# Side-chain requirements of a minibinder against a DUF2141 domain-containing protein

The binder covers a surface of strands and loops on a DUF2141 domain-containing protein from Novosphingobium sp. The strands present aromatic, aliphatic and polar side chains, while the loops and C-terminus mix exposed hydrophobic residues with several arginines. The binder, 63 residues long, meets this surface mainly through two helices.

Target sequence: MRALAAILAALALAAANQPGAPITVAVSGIAAAKGKVHVDICPETKFTREDCPWSAEAPAVAGTTTVIVRGVPPGRYAAQAYYDANGNGKADRNFIGMPTELVGFSNDVVVRLSRPKFAAAAFEHGQGPTRIGFAVRKIP

Starting binder sequence: PLPSFWAMRNFIWEYARPARRRLRRRKRRLGVPNADEVTEADAQRILREAYPAFWDEVRRRNQ

In silico complex, binder last:
């Protein structure tokens, strides 16, 4: 009786200490099989900032590129992505000097010259794998 | 060198804030529906007008 209870308690503690589950992100709107797609998974305080705690890149696949962000603990997050067509980390610019990289946010939030709101982009991630999808697009 | 991608996006958003506020006030004064909306045309106008000062500020922040 007590040995069985101790084993179950140890398994519960081990499960609570497991690394987070992956978030699989389907990024649509990718023009060509060239360059990289970068995805960040961000808690509210980090959303739209640099250095969100969980990120991944994948080589671009035309149409939809799947990016898997691993080790994300349960919580409430927003995703942000950009498409780096050159793969060199440099921003491409239009004739007035603005960056031309394609950008997207979870829940397909669209912005024009304003910061996307976390609440609009937020999704829940539990103990198991999460799958989300959104498009990248040009934004001013 | 230019800042990281998200640092640049944040700078653009913060730089545009006063122009967006002025646009909203003008639309409200004129009785325009959806005065809080920034259209694509509005965004391009704001960026075009701000272009020289905007890049001067980017350079200052990266020195």
């Amino acid at each position: 009786m007590r040995a069985l209870a101790a084993i179950l308690a140890a398994l519960a503690l081990a499960a609570a200490n497991q690394p987070g589950a992956p978030i699989t992100v389907a990024v649509s709107g990718i023009a060509a099989a060239k360059g990289k797609v970068h995805v960040d998974i961000c808690p509210e305080t980090k959303f739209t900032r640099e250095d969100c705690p969980w990120s991944a890149e994948a080589p671009a696949v035309a149409g939809t590129t799947t990016v898997i962000v691993r080790g994300v603990p349960p919580g409430r997050y927003a995703a942000q992505a950009y498409y780096d067509a050159n793969g060199n980390g440099k921003a491409d610019r239009n004739f007035i000097g603005m960056p031309t990289e394609l950008v997207g946010f979870s829940n397909d939030v669209v912005v024009r010259l304003s910061r996307p709101k976390f609440a609009a982009a937020a999704f829940e991630h539990g103990q198991g794998p999460t799958r989300i999808g959104f498009a990248v697009r040009k934004i001013p | 060198p230019l800042p990281s991608f998200w640092a640049m996006r944040n700078f653009i958003w913060e730089y545009a804030r006063p122009a967006r506020r002025r646009l909203r006030r003008r639309k409200r004064r004129l009785g325009v529906p959806n005065a809080d909306e920034v259209t694509e045309a509005d965004a391009q106008r704001i960026l075009r007008e701000a272009y020289p000062a905007f890049w001067d500020e980017v350079r200052r922040r990266n020195q």

In the binder's first helix, Phe5 and Trp6 lie against the target's strands, and Trp13 lies along the target loop from Leu113 to Pro116. The second helix covers target Leu113, Pro140 and the loop around Ile96. Each step is compared with the parent sequence, meaning the best design up to that point. All structures and effects are computational predictions, and none has been confirmed by experiment.

## 1. Glu14Asp/Tyr51Gln

Should Glu14Asp/Tyr51Gln be adopted, the target is predicted to be held more tightly. In the first helix, Asp14 keeps the salt bridge to target Arg115 with a shorter side chain. In the second, Gln51 gives up the tyrosine's contact with target Ile96, while binder Val58 and Asn62 reach target Gly97. Neither swap can be credited alone, and both enter the parent sequence.

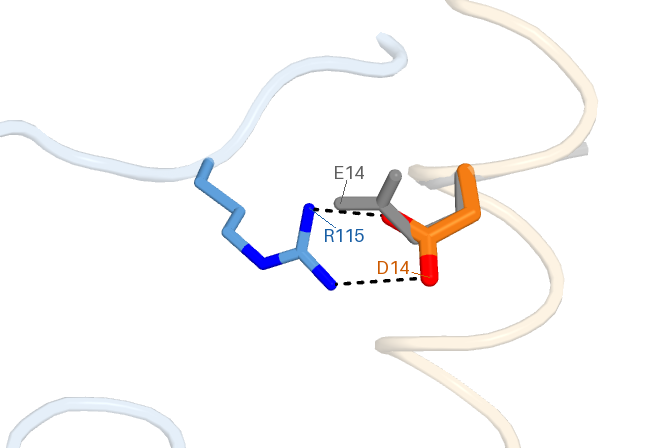
Glu14Asp beside target Arg115, with the old side chain in gray, the new one in orange and the target in blue. In every panel, a dashed line is a polar contact in that particular model; the discussion ignores those that don't recur across predictions.

## 2. Pro3Ser/Phe5Tyr/Asp14Trp

It is through Pro3Ser/Phe5Tyr/Asp14Trp that the binder is next modified, and its predicted affinity falls steeply. The variant cannot be placed reliably, so only the old contacts offer clues. Binder Pro3 has no lasting partner, Phe5 rests among target Tyr82, Ala91, Glu101 and Val103, and Asp14 pairs with target Arg115. Burying a hydroxyl or losing the charge pair could each be costly. The swaps are discarded.

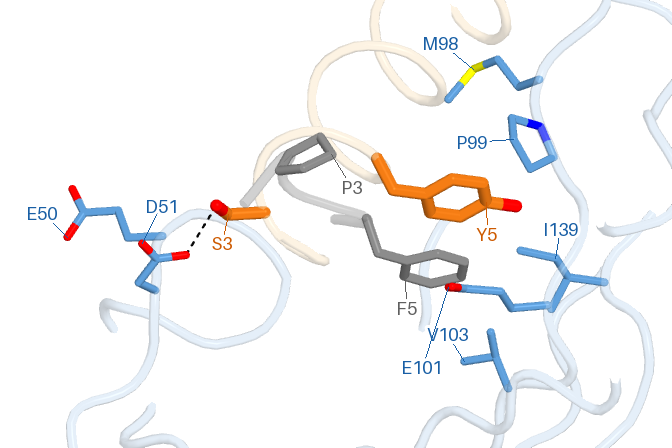
Phe5Tyr and Pro3Ser, with target residues including Glu50, Glu101 and Val103.

## 3. Pro3Ala/Phe5Trp/Asp14Thr

The binder with Pro3Ala/Phe5Trp/Asp14Thr is expected to bind far less avidly than the parent sequence, which is retained. Of the phenylalanine's target partners, Trp5 keeps only Val103. Thr14 loses the salt bridge, and Ala3 stays unengaged. The binder also moves, drawing its Trp6 away from target Tyr82 and Val103, which suggests that the larger ring at position 5 fits poorly.

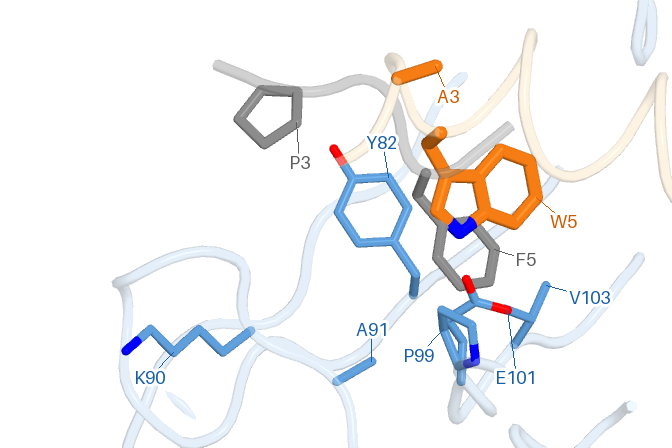
Phe5Trp and Pro3Ala, with target residues including Tyr82, Ala91, Glu101 and Val103.

## 4. Asp14Glu/Arg20Lys/Leu23Asn

Asp14Glu/Arg20Lys/Leu23Asn renders the binder much less potent in predicted binding and is set aside. Binder Arg20 lies against target Leu113 and Ser114 and hydrogen-bonds to the Leu113 backbone, whereas Lys20 offers only a hydrogen bond to Ser114. Glu14 still pairs with target Arg115, and position 23 remains off the interface. Binder Ile12 and Val38 also lose packing, so the cost may be spread over several sites.

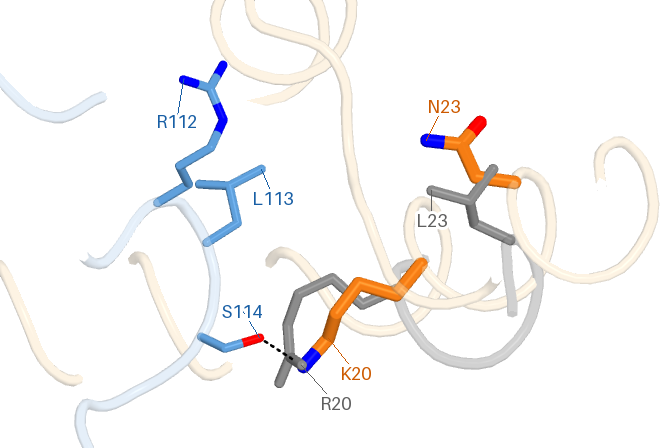
Arg20Lys and Leu23Asn, with target Arg112, Leu113 and Ser114.

## 5. Arg17Tyr/Phe54Ser

Should Arg17Tyr/Phe54Ser be adopted, the target is expected to be held more weakly. Tyr17 removes a positive charge near target Arg115 and reaches target Phe95, Leu113 and Pro140. Ser54, however, loses the phenylalanine's contact with target Met98, and the binder repositions, its Met8 and Ile12 leaving target Pro99. The new contacts apparently fail to repay these losses, and the parent sequence stands.

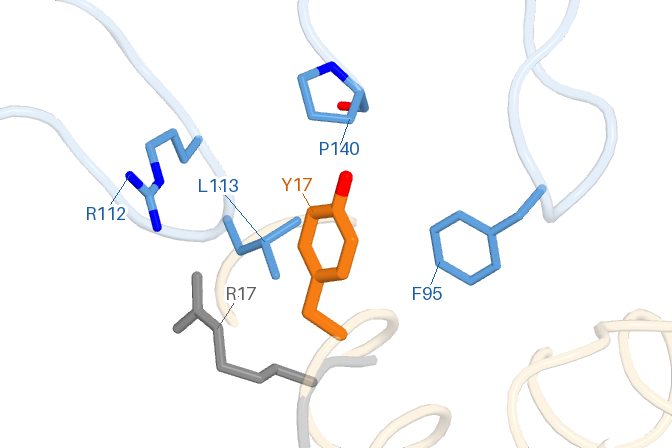
Arg17Tyr with target Phe95, Arg112, Leu113 and Pro140, the old binder superposed on the new pose.

## 6. Trp6Arg/Ala43Lys

When the binder is modified through Trp6Arg/Ala43Lys, its computed affinity falls sharply, and no dependable binding mode emerges. In the parent sequence, Trp6 hydrogen-bonds to target Asp40 and nestles among target Arg49, Gln80, Tyr82, Val103 and Phe105, while Ala43 meets target Leu113 and Pro140. Long cationic side chains plausibly suit neither of these largely nonpolar settings. Both swaps are dropped.

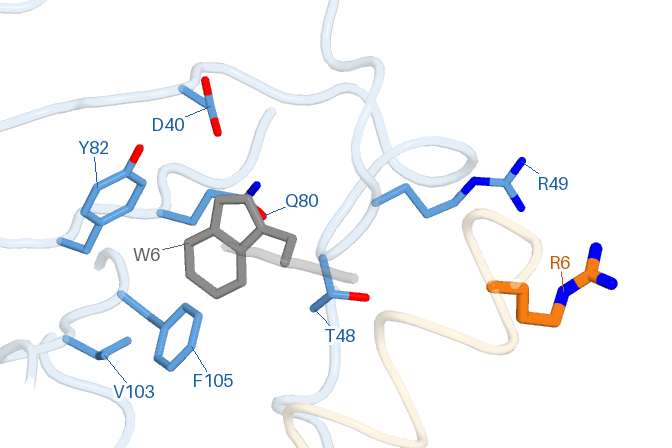
Trp6Arg superposed on the earlier pose, with target residues including Asp40, Tyr82, Val103 and Phe105.

## 7. Thr39Val

The binder with Thr39Val is predicted to bind far less avidly than the parent sequence, so threonine stays. This residue in the loop between the helices only grazes target Arg112. With a methyl in place of its hydroxyl, that contact disappears, the binder shifts, and the neighbouring Val38 loses its backbone hydrogen bond to Arg112. The hydroxyl may therefore help to shape the binder's loop.

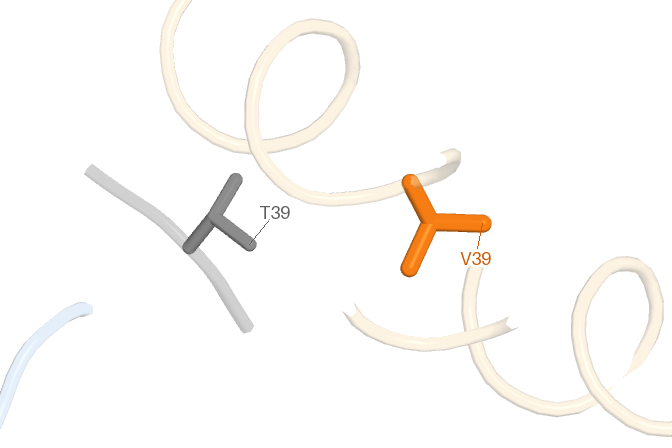
Thr39Val, the old binder superposed on the new pose, with no target residue near enough to draw.

## 8. Ile12Phe/Val38Glu/Ala43Asp

Ile12Phe/Val38Glu/Ala43Asp leaves the binder about as potent as before in predicted binding. Asp43 forms a salt bridge with target Arg112 but loses target Pro140. Glu38 trades a backbone hydrogen bond to Arg112 for bonds to target Leu113 and Ser114, and Phe12 keeps target Met98 while releasing Pro99. Gains and losses seem to cancel, and the swaps are not carried forward.

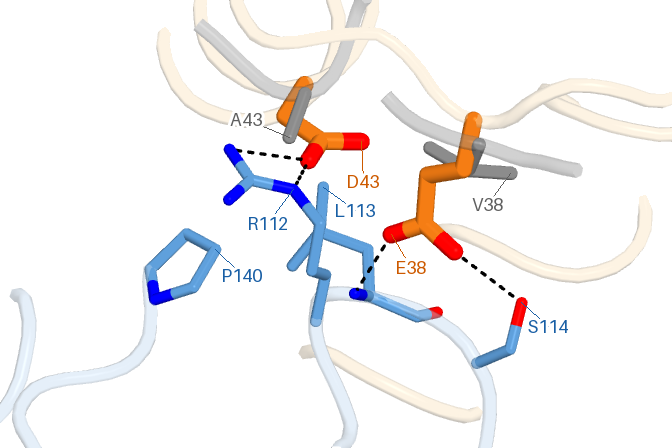
Ala43Asp and Val38Glu, with target Arg112, Leu113, Ser114 and Pro140.

## 9. Pro52Asp

Should Pro52Asp be adopted, the target is predicted to be held more tightly. The proline, in the second helix, has no persistent partner, whereas the aspartate forms a salt bridge with target Arg93. Binder Pro3, Met8 and Trp55 also engage target Ala91, although binder Ile12 leaves target Met98 and Pro99. The charge pair is a likely cause, perhaps aided by removing a proline from a helix. Asp52 joins the parent sequence.

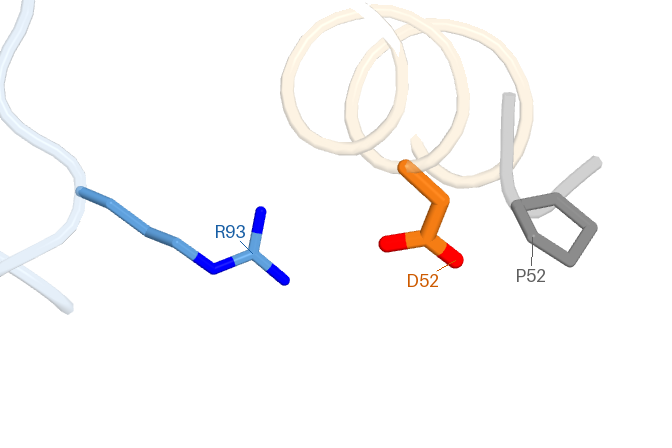
Pro52Asp with target Arg93, the old binder superposed on the new pose.

## 10. Arg9Leu/Asn10Asp/Trp55Met

It is through Arg9Leu/Asn10Asp/Trp55Met that the binder is modified, and its modelled affinity falls greatly. Leu9 still touches target Ile139 but cannot hydrogen-bond to the target's Pro140 backbone. Asp10 pairs with target Arg115 yet loses the asparagine's bond to the target's Thr48 backbone. Met55 reaches only target Ile96, where the broad indole spans Ala91, Asp92 and Arg93. Any of these losses may contribute, and none of the swaps is kept.

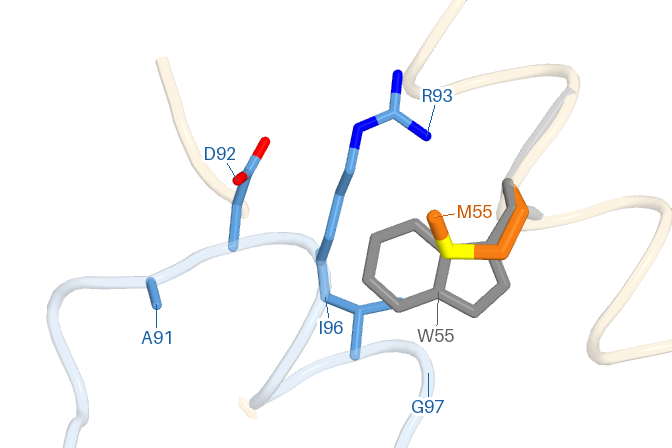
Trp55Met, with target Ala91, Asp92, Arg93, Ile96 and Gly97.

## 11. Asn10Gln/Trp13Met

The binder with Asn10Gln/Trp13Met is expected to bind far less avidly than the parent sequence and is rejected. Its placement is too uncertain to assign contacts. Binder Trp13 normally touches target Thr48, Phe105 and Leu113 through Pro116, and hydrogen-bonds to the Ser114 backbone, a role methionine is unlikely to fill. The longer Gln10 may also misplace the amide that bonds to target Thr48 and Arg115.

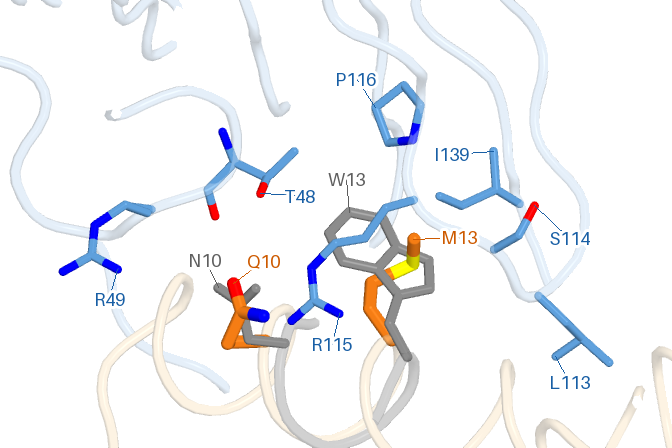
Trp13Met and Asn10Gln superposed on the earlier pose, with target residues including Thr48 and Leu113 through Pro116.

## 12. Arg9Met/Leu23Asn/Leu47Val

Arg9Met/Leu23Asn/Leu47Val renders the binder more potent in predicted binding. Val47, in the second helix, contacts target Ile139 as well as Pro140. Met9 preserves packing against Ile139 without the arginine's hydrogen bond, and Asn23 stays off the interface. Binder Arg20 gains a hydrogen bond to target Ser114, and the backbone of binder Thr39 gains one to target Arg112. A closer fit at the target's C-terminus may be responsible, and all three swaps are carried forward.

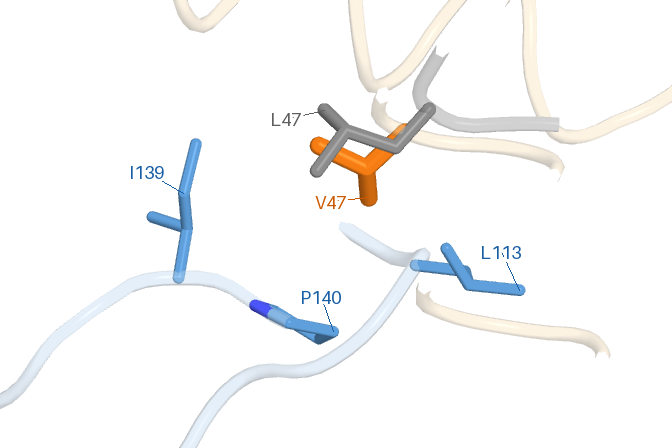
Leu47Val, with target Leu113, Ile139 and Pro140.

## 13. Ala16Glu/Ile46Tyr/Asp52Pro

Should Ala16Glu/Ile46Tyr/Asp52Pro be adopted, the target is predicted to be held much more weakly. Binder Ala16 and Ile46 both touch target Leu113, and neither replacement does. Pro52 forfeits the salt bridge to target Arg93, which Glu16 takes over in a displaced binder whose Trp13 leaves target Phe105 and Leu113. Charge or bulk around Leu113 may compound the loss of Asp52. The parent sequence is unchanged.

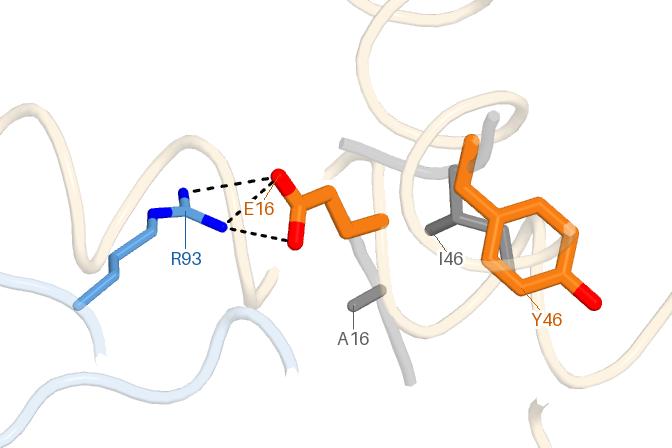
Ala16Glu and Ile46Tyr with target Arg93, the old binder superposed on the new pose.

## 14. Glu40Leu/Val47Ala

When the binder is modified through Glu40Leu/Val47Ala, its predicted affinity falls. Leu40 lies against target Arg112 but cannot reproduce the glutamate's salt bridge. Ala47 only brushes target Leu113 and Pro140, where valine sits against Ile139 and Pro140. Lost charge pairing and thinner packing are both plausible causes, and the pair is discarded.

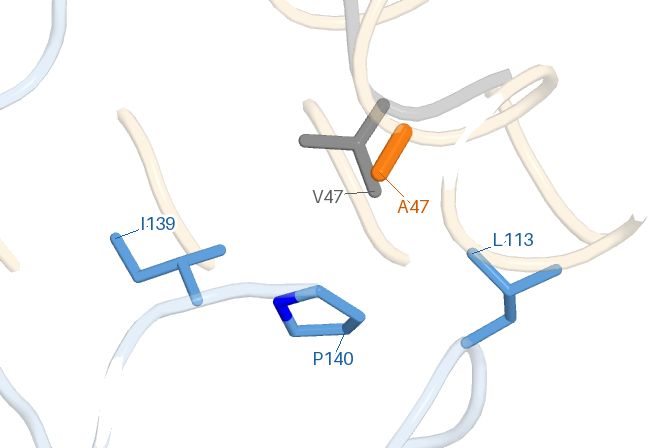
Val47Ala, with target Leu113, Ile139 and Pro140.

## 15. Phe5Arg/Trp13Gln

The binder with Phe5Arg/Trp13Gln is expected to bind far less avidly than the parent sequence, which again stands. Arg5 gains a salt bridge to target Glu101 and a hydrogen bond to target Tyr82. Gln13 touches target Val111, Ser114 and Arg115 but lacks the tryptophan's wider packing and backbone bond. As the binder moves, its Trp6 loses the bond to target Asp40. The new polar contacts appear a poor exchange for the aromatic rings.

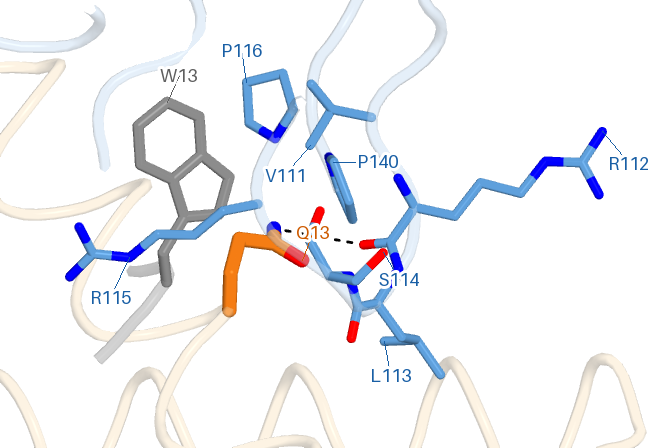
Trp13Gln, with target Val111 through Pro116 and Pro140.

## 16. Val47Leu

Val47Leu renders the binder less potent in predicted binding, so valine remains. Leu47 touches target Leu113 and Ile139 but leaves Pro140, and the hydrogen bonds gained by binder Arg20 and Thr39 in step 12 disappear. This reversal isolates one swap from that step and supports a contribution from valine itself, whose smaller size may let the helix sit closer.

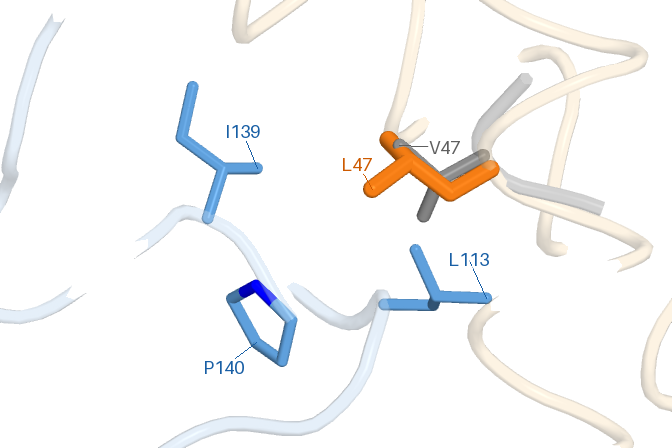
Val47Leu, with target Leu113, Ile139 and Pro140.

## 17. Ala16Val/Ala43Ser

Should Ala16Val/Ala43Ser be adopted, the target is expected to be held much more weakly. Both new residues still touch target Leu113, and Ser43 exchanges contact with target Pro140 for a hydrogen bond to target Arg112. Binder Trp13 loses Leu113, which hints at crowding, but these modest changes do not fully explain so large a decline. Both alanines are kept.

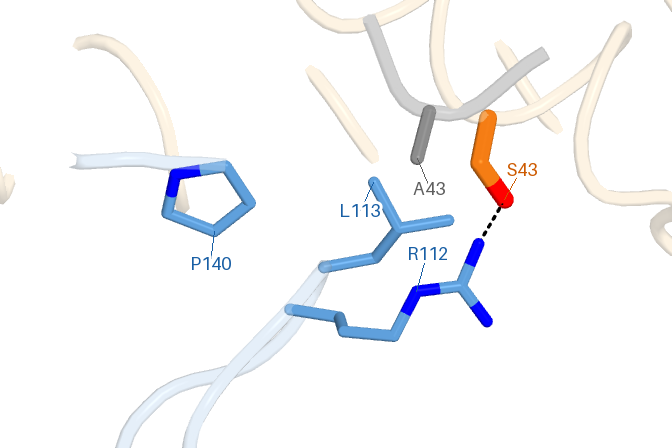
Ala43Ser, with target Arg112, Leu113 and Pro140.

## 18. Arg20Glu

It is through Arg20Glu that the binder is modified, and its predicted affinity holds roughly steady. Glu20 loses the hydrogen bond to target Ser114 but still rests against target Leu113. Tolerance of a charge reversal suggests that this packing, which Lys20 lacks in step 4, matters more than charge. The swap is not taken up.

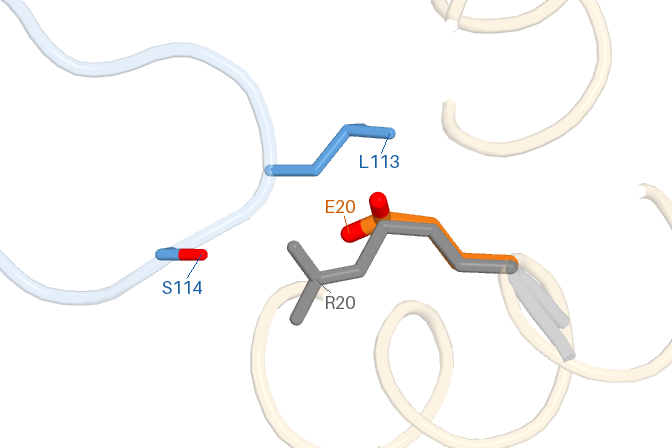
Arg20Glu, with target Leu113 and Ser114.

## The resulting design and the target's preferences

The best design is that of step 12, which differs from the start by Arg9Met/Glu14Asp/Leu23Asn/Leu47Val/Tyr51Gln/Pro52Asp. It is predicted to bind far more strongly than the starting binder, and its interface is modelled with confidence.

Final binder sequence: PLPSFWAMMNFIWDYARPARRRNRRRKRRLGVPNADEVTEADAQRIVREAQDAFWDEVRRRNQ

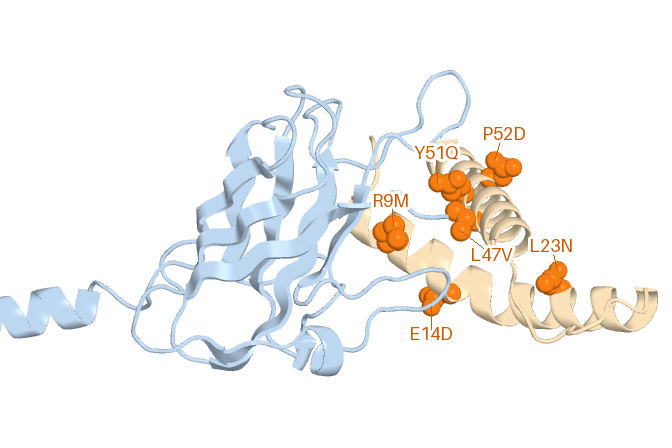
The final complex, with the target in pale blue, the binder in pale orange and side chains that differ from the start as orange spheres.

The predictions favor an aromatic face on the binder's first helix, with Phe5 against target Tyr82 and Val103, Trp6 bonded to target Asp40, and Trp13 along target Leu113 through Pro116. Binder Asn10 adds hydrogen bonds, and Trp55 in the second helix covers target Ala91 through Arg93. Around target Leu113, they favor keeping the binder's nonpolar Ala16, Ala43 and Ile46, although Asp43 is tolerated in one combination. These preferences rest on contacts and grouped swaps. Single swaps give firmer support to valine over leucine at binder position 47, threonine over valine at 39, and aspartate over proline at 52.

The predictions also favor acidic side chains opposite the target's arginines: binder Asp14 facing Arg115, Glu40 facing Arg112 and Asp52 facing Arg93. They disfavor replacing the aromatic anchors, crowding target Leu113, disturbing the binder's connecting loop, or gaining a salt bridge at the expense of extensive packing.